User: A lysine on one of the target's helices sits among glutamates from the antibody. The target is a RelE/ParE family toxin of a type II toxin-antitoxin system from Gammaproteobacteria, and the binder is an antibody Fv, numbered sequentially along each chain.

Target: MAFTLSQQAEQDLIDIFITGAKQFGIAQAKRYHLQFKNTFEFLAAHPQAAPLRTEIEPPVRIHPTGSHLVIYQQMVDSSIFIIRICHSHEDWLSKGF

Starting binder: VH: EVQLEQSGAELMKPGASVKISCKATGYTFDSYFTEWIKQRPGHSLEWIGEIDLDLNIKYYNEKVKGKVTFTADASSNTAYMQLSSLTSEDSAVYYCAREDEDSKYWGQGTTLTVSS VL: DIELTQSPATLSVTPGDSVSLSCRASQSISNFLHWYQQKSHESPRLLIKYANELMSGIPSRFSGSGSGTDFTLSINSVETEDFGVYFCQQGSSLPITFGGGTKLDIK

In silico complex, binder last:
């Protein structure tokens, strides 16, 4: 099973890393980065682990990692596409997908 | 035990490009990033940047903007650093390094000499 | 970029002496400072993480202290294998930066 990150999700990871490094140091930021990699692998193996949120347009699945939410969708080939990674206290719906 | 094996020394002319490799071998555990560090003779260590081999996510020092390109082959656990438009300022030993939980592993270094 | 200033540039000591090496950051980096040893023609070796956490396999004669902007690496009773160059590195923000190094020489 495979996963792909959107360009915005890649930038989200970069921004999370930079912010985390400032607050907690680079080593802790690297450990948090590994948590995201583990989440992506888990979701690729279990694409429907999170329920489909049909109240959102377009419909997406949302899975937590630490203080963040991984926003993704399952593609027709059963791979997953990581759309965004947003802070759990952030108004991520207004940012657009 | 993780070991980082770098490609051999390079003697290059100004204006050329060179690609240095760093292959990780040893036990199977996740490493977050492969880092690249430059050390010119008689100078301190200079962080060039880092790459996540699996996600192909890259962080560059702004000082190397336009000079350095990172690539990776995740299946062979190998990171690459390409240096372009070589000048004498690029003559240095280049190290790769990888960090796991509480350890940091360094390659043996690759000496690059740029001379006319 | 966070600048790290190491002093002195060179220390000449006799085996058995105790020494302290200084690293000063241009802004607070909390305890996110790491110390490396580099011997001639070798890769750097990580000695201490987070200002004072001694790495596995490093002799107990090495210790670190400090937080914020001022950090110290101490070697109690220097041994002949300790001669080389010592670098501090900040782990607070990108880009990662290193100090200029302190050379520990015999004599």
């Amino acid at each position: 099973m495979a996963f792909t990150l959107s360009q915005q999700a890649e930038q989200d990871l970069i921004d999370i890393f930079i912010t985390g490094a400032k607050q907690f140091g680079i080593a802790q930021a690297k450990r948090y980065h590994l948590q995201f990699k583990n989440t992506f692998e888990f979701l690729a193996a279990h694409p429907q682990a999170a329920p489909l949120r049909t109240e959102i347009e377009p419909p997406v699945r949302i899975h937590p990692t630490g203080s963040h939410l991984v926003i993704y969708q399952q593609m027709v080939d059963s791979s997953i596409f990581i759309i965004r990674i947003c802070h759990s206290h952030e108004d991520w719906l207004s940012k657009g997908f | 035990e993780v070991q980082l094996e770098q490609s051999g020394a390079e003697l290059m002319k100004p204006g050329a490009s060179v690609k240095i490799s760093c292959k990780a071998t040893g036990y199977t555990f996740d490493s977050y990033f492969t880092e690249w560090i430059k050390q010119r003779p008689g100078h301190s260590l200079e962080w060039i940047g880092e790459i996540d081999l699996d996600l192909n996510i890259k962080y560059y020092n702004e000082k190397v903007k336009g000079k350095v390109t990172f690539t990776a082959d995740a299946s062979s656990n190998t990171a690459y650093m390409q240096l372009s438009s070589l000048t004498s300022e690029d003559s240095a030993v280049y190290y790769c390094a990888r960090e796991d939980e509480d350890s940091k592993y360094w390659g043996q270094g690759t000496t690059l000499t740029v001379s006319s | 970029d966070i600048e790290l200033t190491q002093s002195p540039a060179t220390l000449s000591v006799t085996p058995g002496d105790s020494v302290s090496l200084s690293c000063r950051a241009s802004q607070s980096i909390s305890n996110f400072l790491h110390w490396y040893q580099q011997k001639s023609h070798e890769s750097p070796r990580l000695l201490i993480k987070y200002a004072n956490e001694l790495m596995s396999g490093i002799p107990s004669r090495f210790s670190g202290s400090g937080s914020g902007t001022d950090f110290t690496l101490s070697i109690n009773s220097v041994e002949t294998e300790d001669f080389g160059v010592y670098f501090c590195q900040q782990g607070s923000s990108l880009p990662i930066t290193f100090g200029g190094g302190t050379k520990l020489d015999i004599k």

What holds them together?

Expert: That lysine, target Lys30, forms salt bridges with heavy-chain Glu35, Glu50 and Glu99. Nearby, heavy-chain CDR-H2 covers a hydrophobic patch, while the light chain meets the target around Ile26. Every structure and binding outcome here is a computational prediction, not a measurement. Each candidate is compared with the reference, the best design so far.

User: Take light-chain Phe32 to Ile with Gly91 to Ala. Phe32, in CDR-L1, rests on target Phe24 and Gly25, and Gly91, in CDR-L3, makes a backbone hydrogen bond with target Ile26. Is this better, worse or the same?

Expert: Worse, by prediction, so the starting design stays. Both new residues only graze the target, and the backbone bond disappears, as does heavy-chain Glu35's salt bridge. A flat ring and a glycine probably allow a closer approach, though their effects cannot be separated.

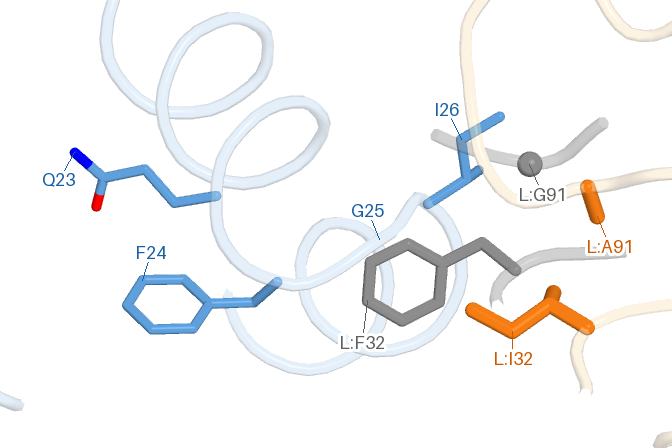
Light-chain Phe32 to Ile and Gly91 to Ala near target Phe24, Gly25 and Ile26, with old side chains gray, new ones orange and target residues blue. These views use one predicted model apiece and draw its polar contacts as dashes; the text follows the consensus of the predictions, so the two can differ.

User: Is heavy-chain Ile57 to Phe with Lys58 to Arg worth synthesizing for tighter binding? In CDR-H2, Ile57 touches target Leu13 and Ile14, while Lys58 has no steady contact.

Expert: Likely yes: predicted binding improves, and this becomes the reference. Phe57 additionally reaches target Phe17 and His33, while Arg58 just brushes Ile14. Heavy-chain Asn56 gains a hydrogen bond to target Glu10, and heavy-chain Tyr59 shifts from target Phe17 to Ile18. The ring plausibly fills the patch better, but the substitutions share the credit.

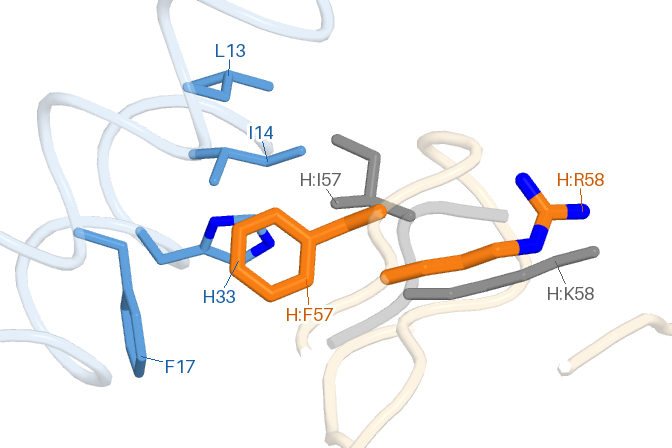
Heavy-chain Ile57 to Phe and Lys58 to Arg beside target Leu13, Ile14, Phe17 and His33.

User: Do heavy-chain Phe29 to Tyr, in CDR-H1, and Leu53 to Pro, in CDR-H2, make the binder stickier? Neither original residue steadily touches the target.

Expert: Yes, stickier in the model, and both carry forward. The new residues make no steady contact either, so contacts do not explain the gain. An effect on loop shape is possible.

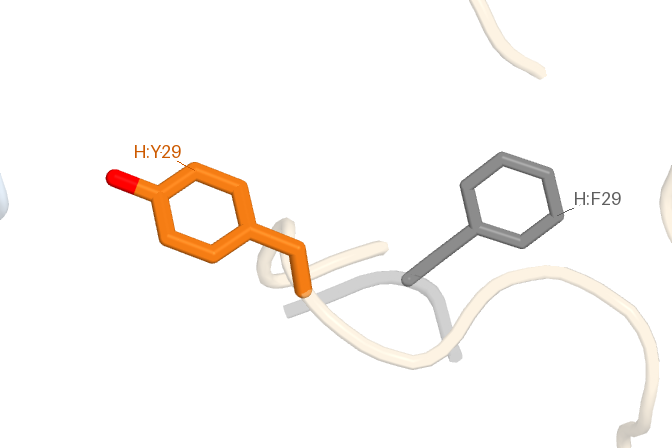
Heavy-chain Phe29 to Tyr, with the old binder laid onto the new pose and no target residue close enough to draw.

User: I need something at least as good as the reference. Does heavy-chain Asn56 to Gly clear that bar? Asn56 lies against target Glu10 and hydrogen-bonds to it.

Expert: No, it is predicted to fall far short. Gly56 loses hold of the target. The amide likely anchors this edge of the site, and glycine may also loosen the loop.

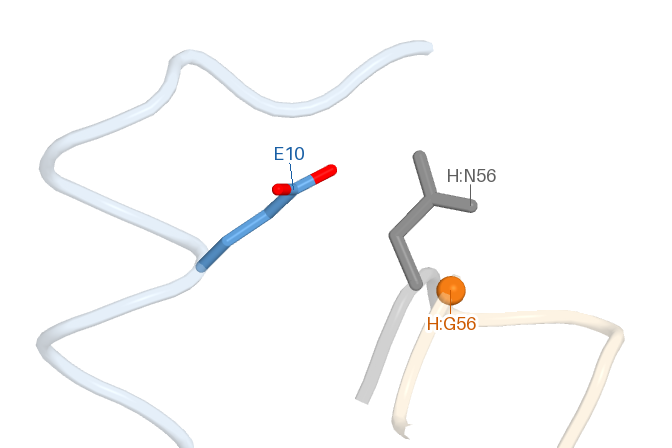
Heavy-chain Asn56 to Gly beside target Glu10.

User: Give a verdict on heavy-chain Asn56 to Gly with Phe57 to Ile: tighter, looser or the same? In the reference, Asn56 binds target Glu10, and Phe57 covers target Ile14, Phe17 and His33.

Expert: Much looser, as computed. The Glu10 bond goes, and Ile57 reaches only target Leu13 and Ile14. Heavy-chain Tyr59 picks up target Ile14 and Phe17, but heavy-chain Leu55 loses target Leu13, His33 and Phe40. Gly56 alone is already costly, so the isoleucine's share is unclear.

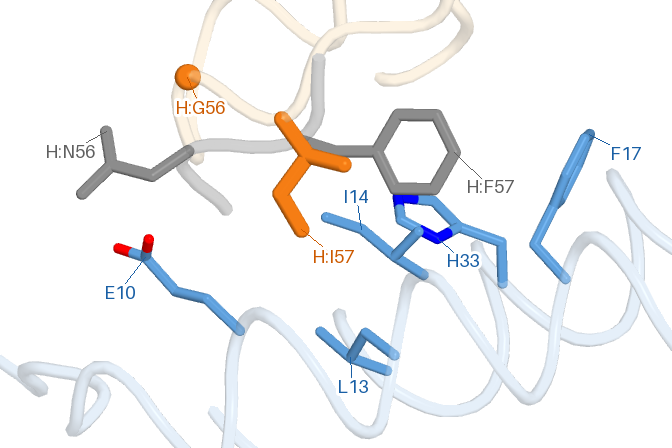
Heavy-chain Asn56 to Gly and Phe57 to Ile near target Glu10, Leu13, Ile14, Phe17 and His33.

User: Do heavy-chain Leu55 to Phe and light-chain Ser93 to Lys make a better or a worse binder? Leu55 nestles among target Phe3, Leu13, His33, Lys37 and Phe40, while Ser93 skims target Ile26.

Expert: A much worse binder, the model predicts. Phe55 keeps those neighbours and adds target Leu5, and Lys93 still only skims Ile26. However, heavy-chain Asn56 loses target Glu10. The larger ring may displace the loop, although the lysine could also contribute.

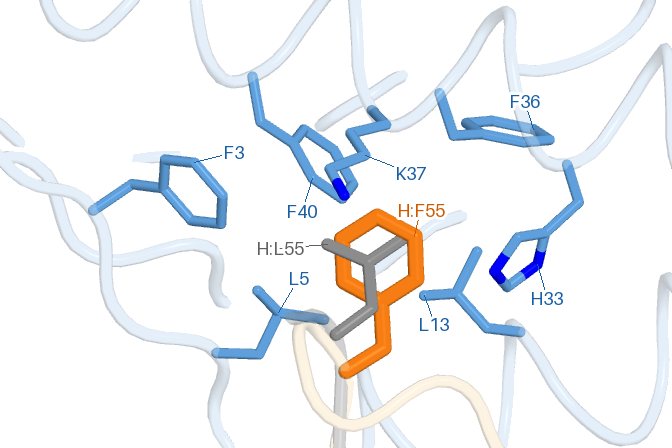
Heavy-chain Leu55 to Phe among target Phe3, Leu5, Leu13, His33, Lys37 and Phe40.

User: Is heavy-chain Phe57 to Tyr better, worse or the same? The phenylalanine sits on target Ile14, Phe17 and His33.

Expert: Far worse in the prediction. Tyr57 keeps Ile14 and His33 but loses Phe17. The added hydroxyl probably fits poorly in this largely nonpolar patch and shifts the ring.

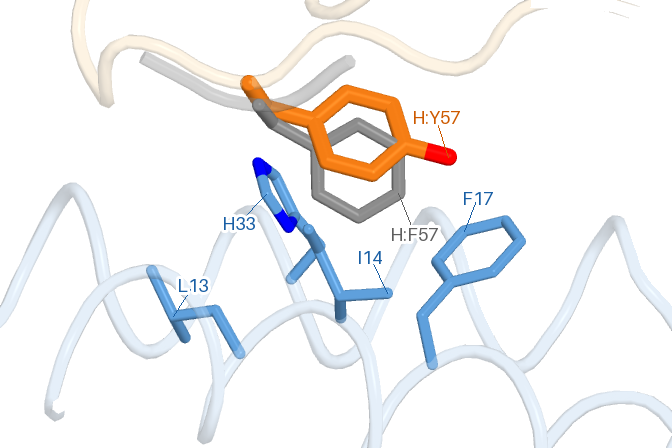
Heavy-chain Phe57 to Tyr beside target Leu13, Ile14, Phe17 and His33.

User: Is heavy-chain Phe57 to Pro with light-chain Ser92 to Pro worth synthesizing? Phe57 covers that same patch, and Ser92, in CDR-L3, lightly touches target Ala21, Lys22, Gly25 and Ile26.

Expert: No, it is expected to bind far worse. The complex has no reliable pose, so new contacts cannot be read. Losing the ring or constraining either loop's backbone could be responsible.

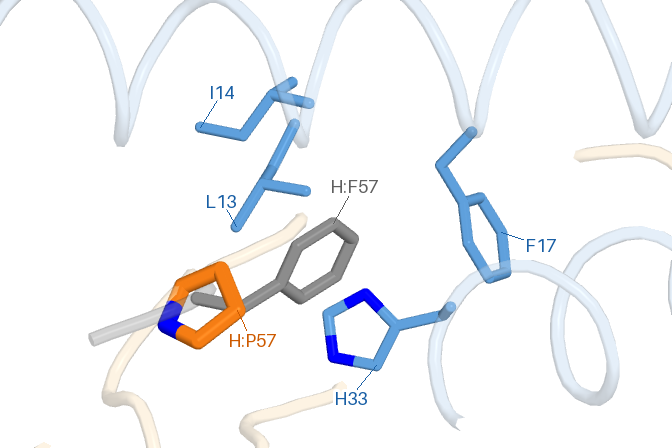
Heavy-chain Phe57 to Pro, laid onto the earlier pose, near target Leu13, Ile14, Phe17 and His33.

User: Does heavy-chain Phe33 to Val make it stickier? This CDR-H1 ring lies against target Phe17, Lys30 and His33.

Expert: No, it is modelled as far less sticky. Val33 makes no steady contact, apparently being too short to reach. Heavy-chain Tyr59 gains target Ile14 and light-chain Leu94 gains target Ile18, without making up the loss.

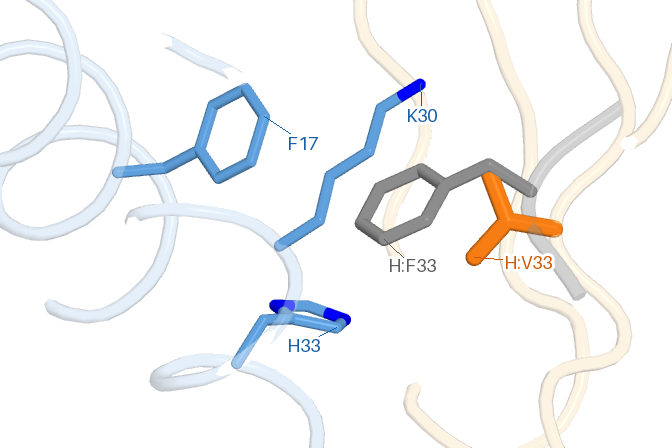
Heavy-chain Phe33 to Val near target Phe17, Lys30 and His33.

User: Does heavy-chain Asn56 to Gly with light-chain Ile96 to Val at least match the reference? Asn56 bonds to target Glu10, and Ile96, in CDR-L3, presses on target Ile26.

Expert: No, predicted binding falls short. Glu10 is released again, and the shorter Val96 hardly reaches Ile26. The drop is milder than with Gly56 alone, which the contacts do not explain.

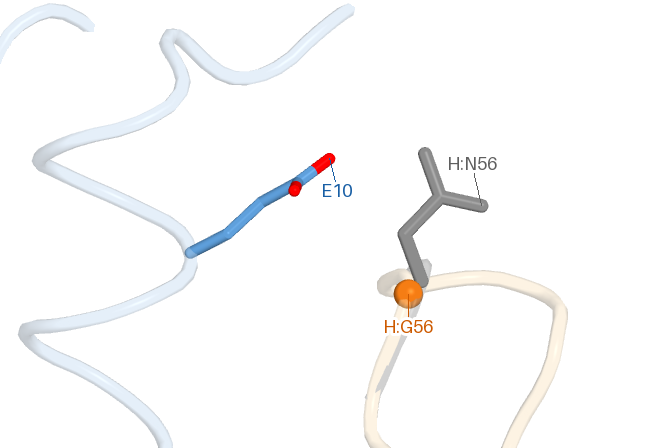
Heavy-chain Asn56 to Gly near target Glu10.

User: What is the verdict on heavy-chain Phe33 to Leu, replacing the ring that meets target Phe17, Lys30 and His33?

Expert: Looser, according to the model. Leu33 retains Lys30 and His33 but misses Phe17. It costs less than valine, suggesting that reach matters and the full ring fits best.

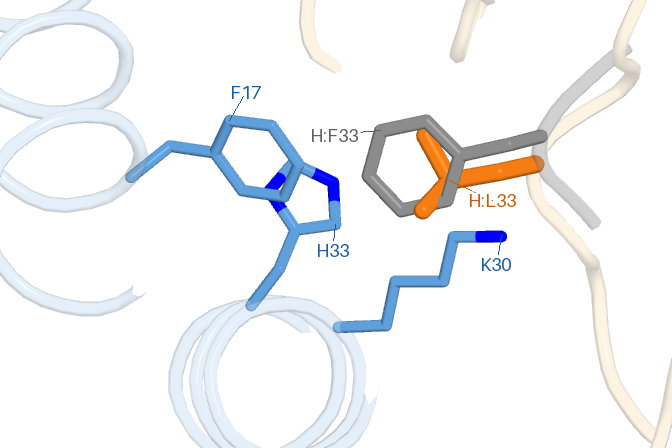
Heavy-chain Phe33 to Leu near target Phe17, Lys30 and His33.

User: Do heavy-chain Phe33 to Asn and Asp54 to Pro give a better or a worse binder? Phe33 contacts target Phe17, Lys30 and His33, and Asp54, in CDR-H2, forms a salt bridge with target Lys37.

Expert: A far worse one is predicted, with no trustworthy pose. The candidate gives up both a hydrophobic ring and a complementary charge, and either loss might be enough.

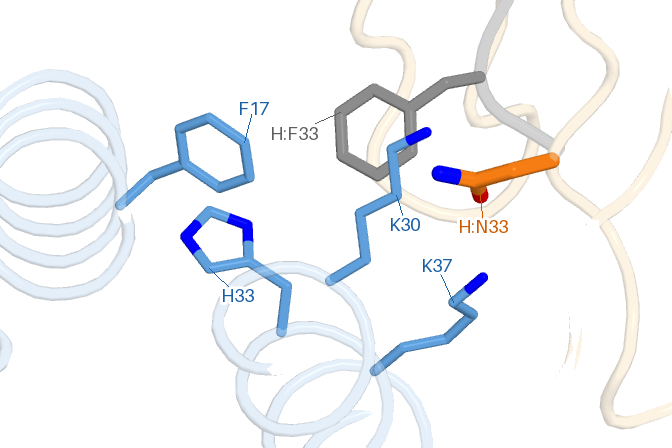
Heavy-chain Phe33 to Asn near target Phe17, Lys30, His33 and Lys37.

User: Is heavy-chain Asp52 to His with Phe57 to Tyr better, worse or the same? Asp52 hydrogen-bonds to target His33, which Phe57 also touches along with target Ile14 and Phe17.

Expert: Far worse, as computed, and the binder cannot be placed with confidence. Histidine may crowd target His33, but Tyr57 is damaging by itself, so the effect of heavy-chain His52 remains uncertain.

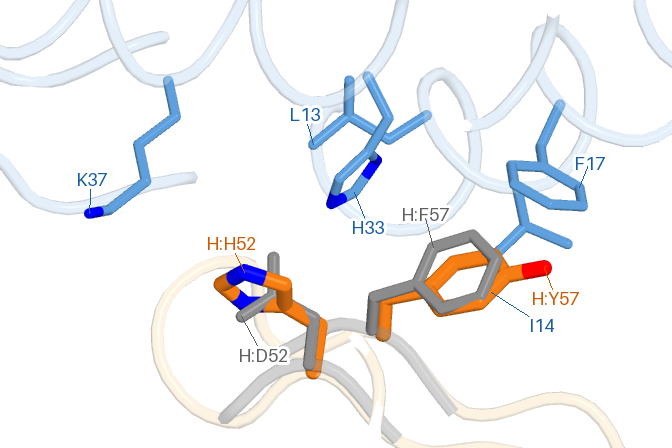
Heavy-chain Asp52 to His and Phe57 to Tyr, laid onto the earlier pose, near target Ile14, Phe17, His33 and Lys37.

User: Is heavy-chain Tyr32 to Pro worth synthesizing? This CDR-H1 tyrosine touches target Lys30, Arg31 and Leu34 in the starting design, but has no steady contact in the reference.

Expert: Likely yes: it is predicted to bind better and becomes the reference. Pro32 only brushes target His33, Leu34 and Lys37, which seems too little to explain the gain. It may steady the loop beside heavy-chain Phe33.

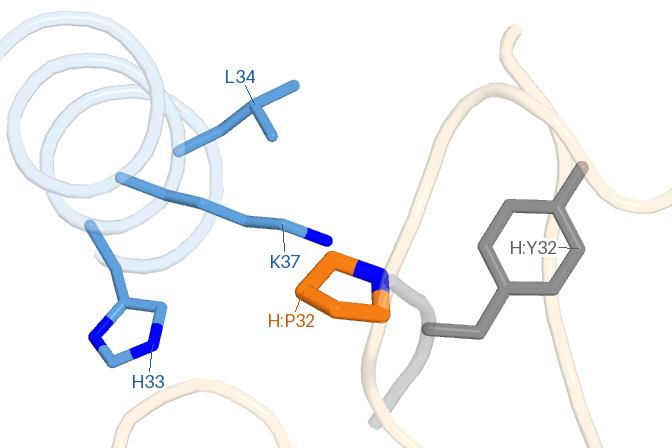
Heavy-chain Tyr32 to Pro near target His33, Leu34 and Lys37.

User: Do heavy-chain Glu35 to Lys and light-chain Ser92 to Phe make it stickier? Glu35 pairs with target Lys30, and Ser92 grazes target Ala21, Lys22, Gly25 and Ile26.

Expert: No, far less sticky by prediction, and no dependable pose emerges. Placing a positive charge beside target Lys30 probably causes repulsion, though the bulky light-chain Phe92 could also clash.

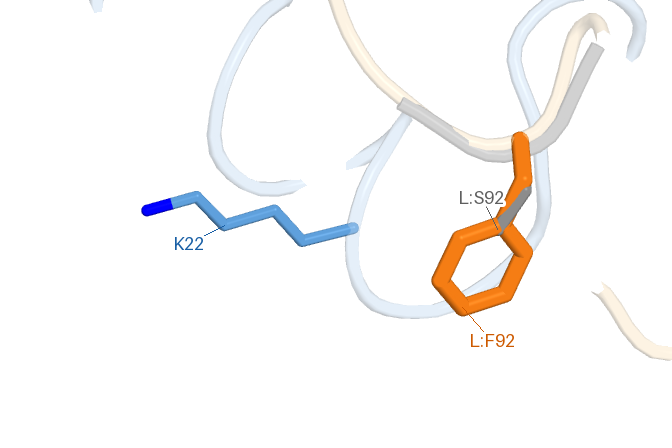
Light-chain Ser92 to Phe, laid onto the earlier pose, near target Lys22.

User: Which design is best overall, and what does this target want?

Expert: The best carries heavy-chain Phe29 to Tyr, Tyr32 to Pro, Leu53 to Pro, Ile57 to Phe and Lys58 to Arg, with the light chain unchanged. It is predicted to bind far better than the start, with a confidently modelled interface.

Final binder: VH: EVQLEQSGAELMKPGASVKISCKATGYTYDSPFTEWIKQRPGHSLEWIGEIDPDLNFRYYNEKVKGKVTFTADASSNTAYMQLSSLTSEDSAVYYCAREDEDSKYWGQGTTLTVSS VL: DIELTQSPATLSVTPGDSVSLSCRASQSISNFLHWYQQKSHESPRLLIKYANELMSGIPSRFSGSGSGTDFTLSINSVETEDFGVYFCQQGSSLPITFGGGTKLDIK

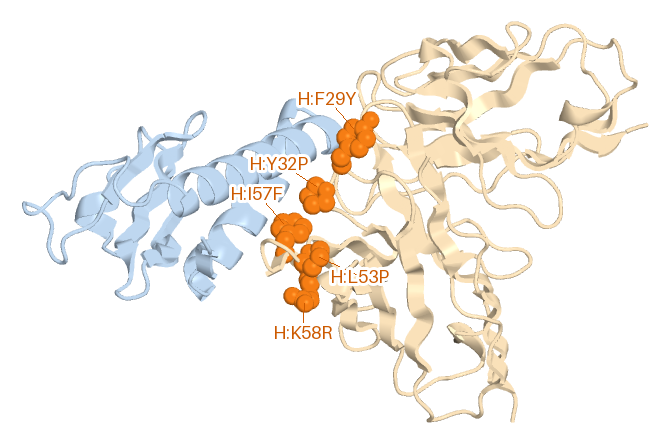
The whole final complex, with the target pale blue, the binder pale orange and side chains that differ from the start as orange spheres.

The predictions favor phenylalanines at heavy-chain 33 and 57, both against target Phe17 and His33, and an amide at heavy-chain 56 for target Glu10. The best design also keeps heavy-chain Glu35, Glu50 and Glu99 around target Lys30, heavy-chain Asp52 at target His33, heavy-chain Asp54 at target Lys37, and heavy-chain Leu55 against target Phe3, Leu13 and Phe40. Light-chain Phe32, Gly91, Leu94 and Ile96 supply a close fit along target Phe24 to Ile26. Proline appears welcome at heavy-chain 32 and, paired with Tyr29, at heavy-chain 53, where there is little contact to lose.

The predictions disfavor smaller side chains at heavy-chain 33, glycine at 56 and a hydroxyl on the ring at 57. With less certainty, because these substitutions come in pairs, they also argue against extra bulk at heavy-chain 55, a positive charge facing target Lys30, and disturbing the light-chain fit around target Ile26.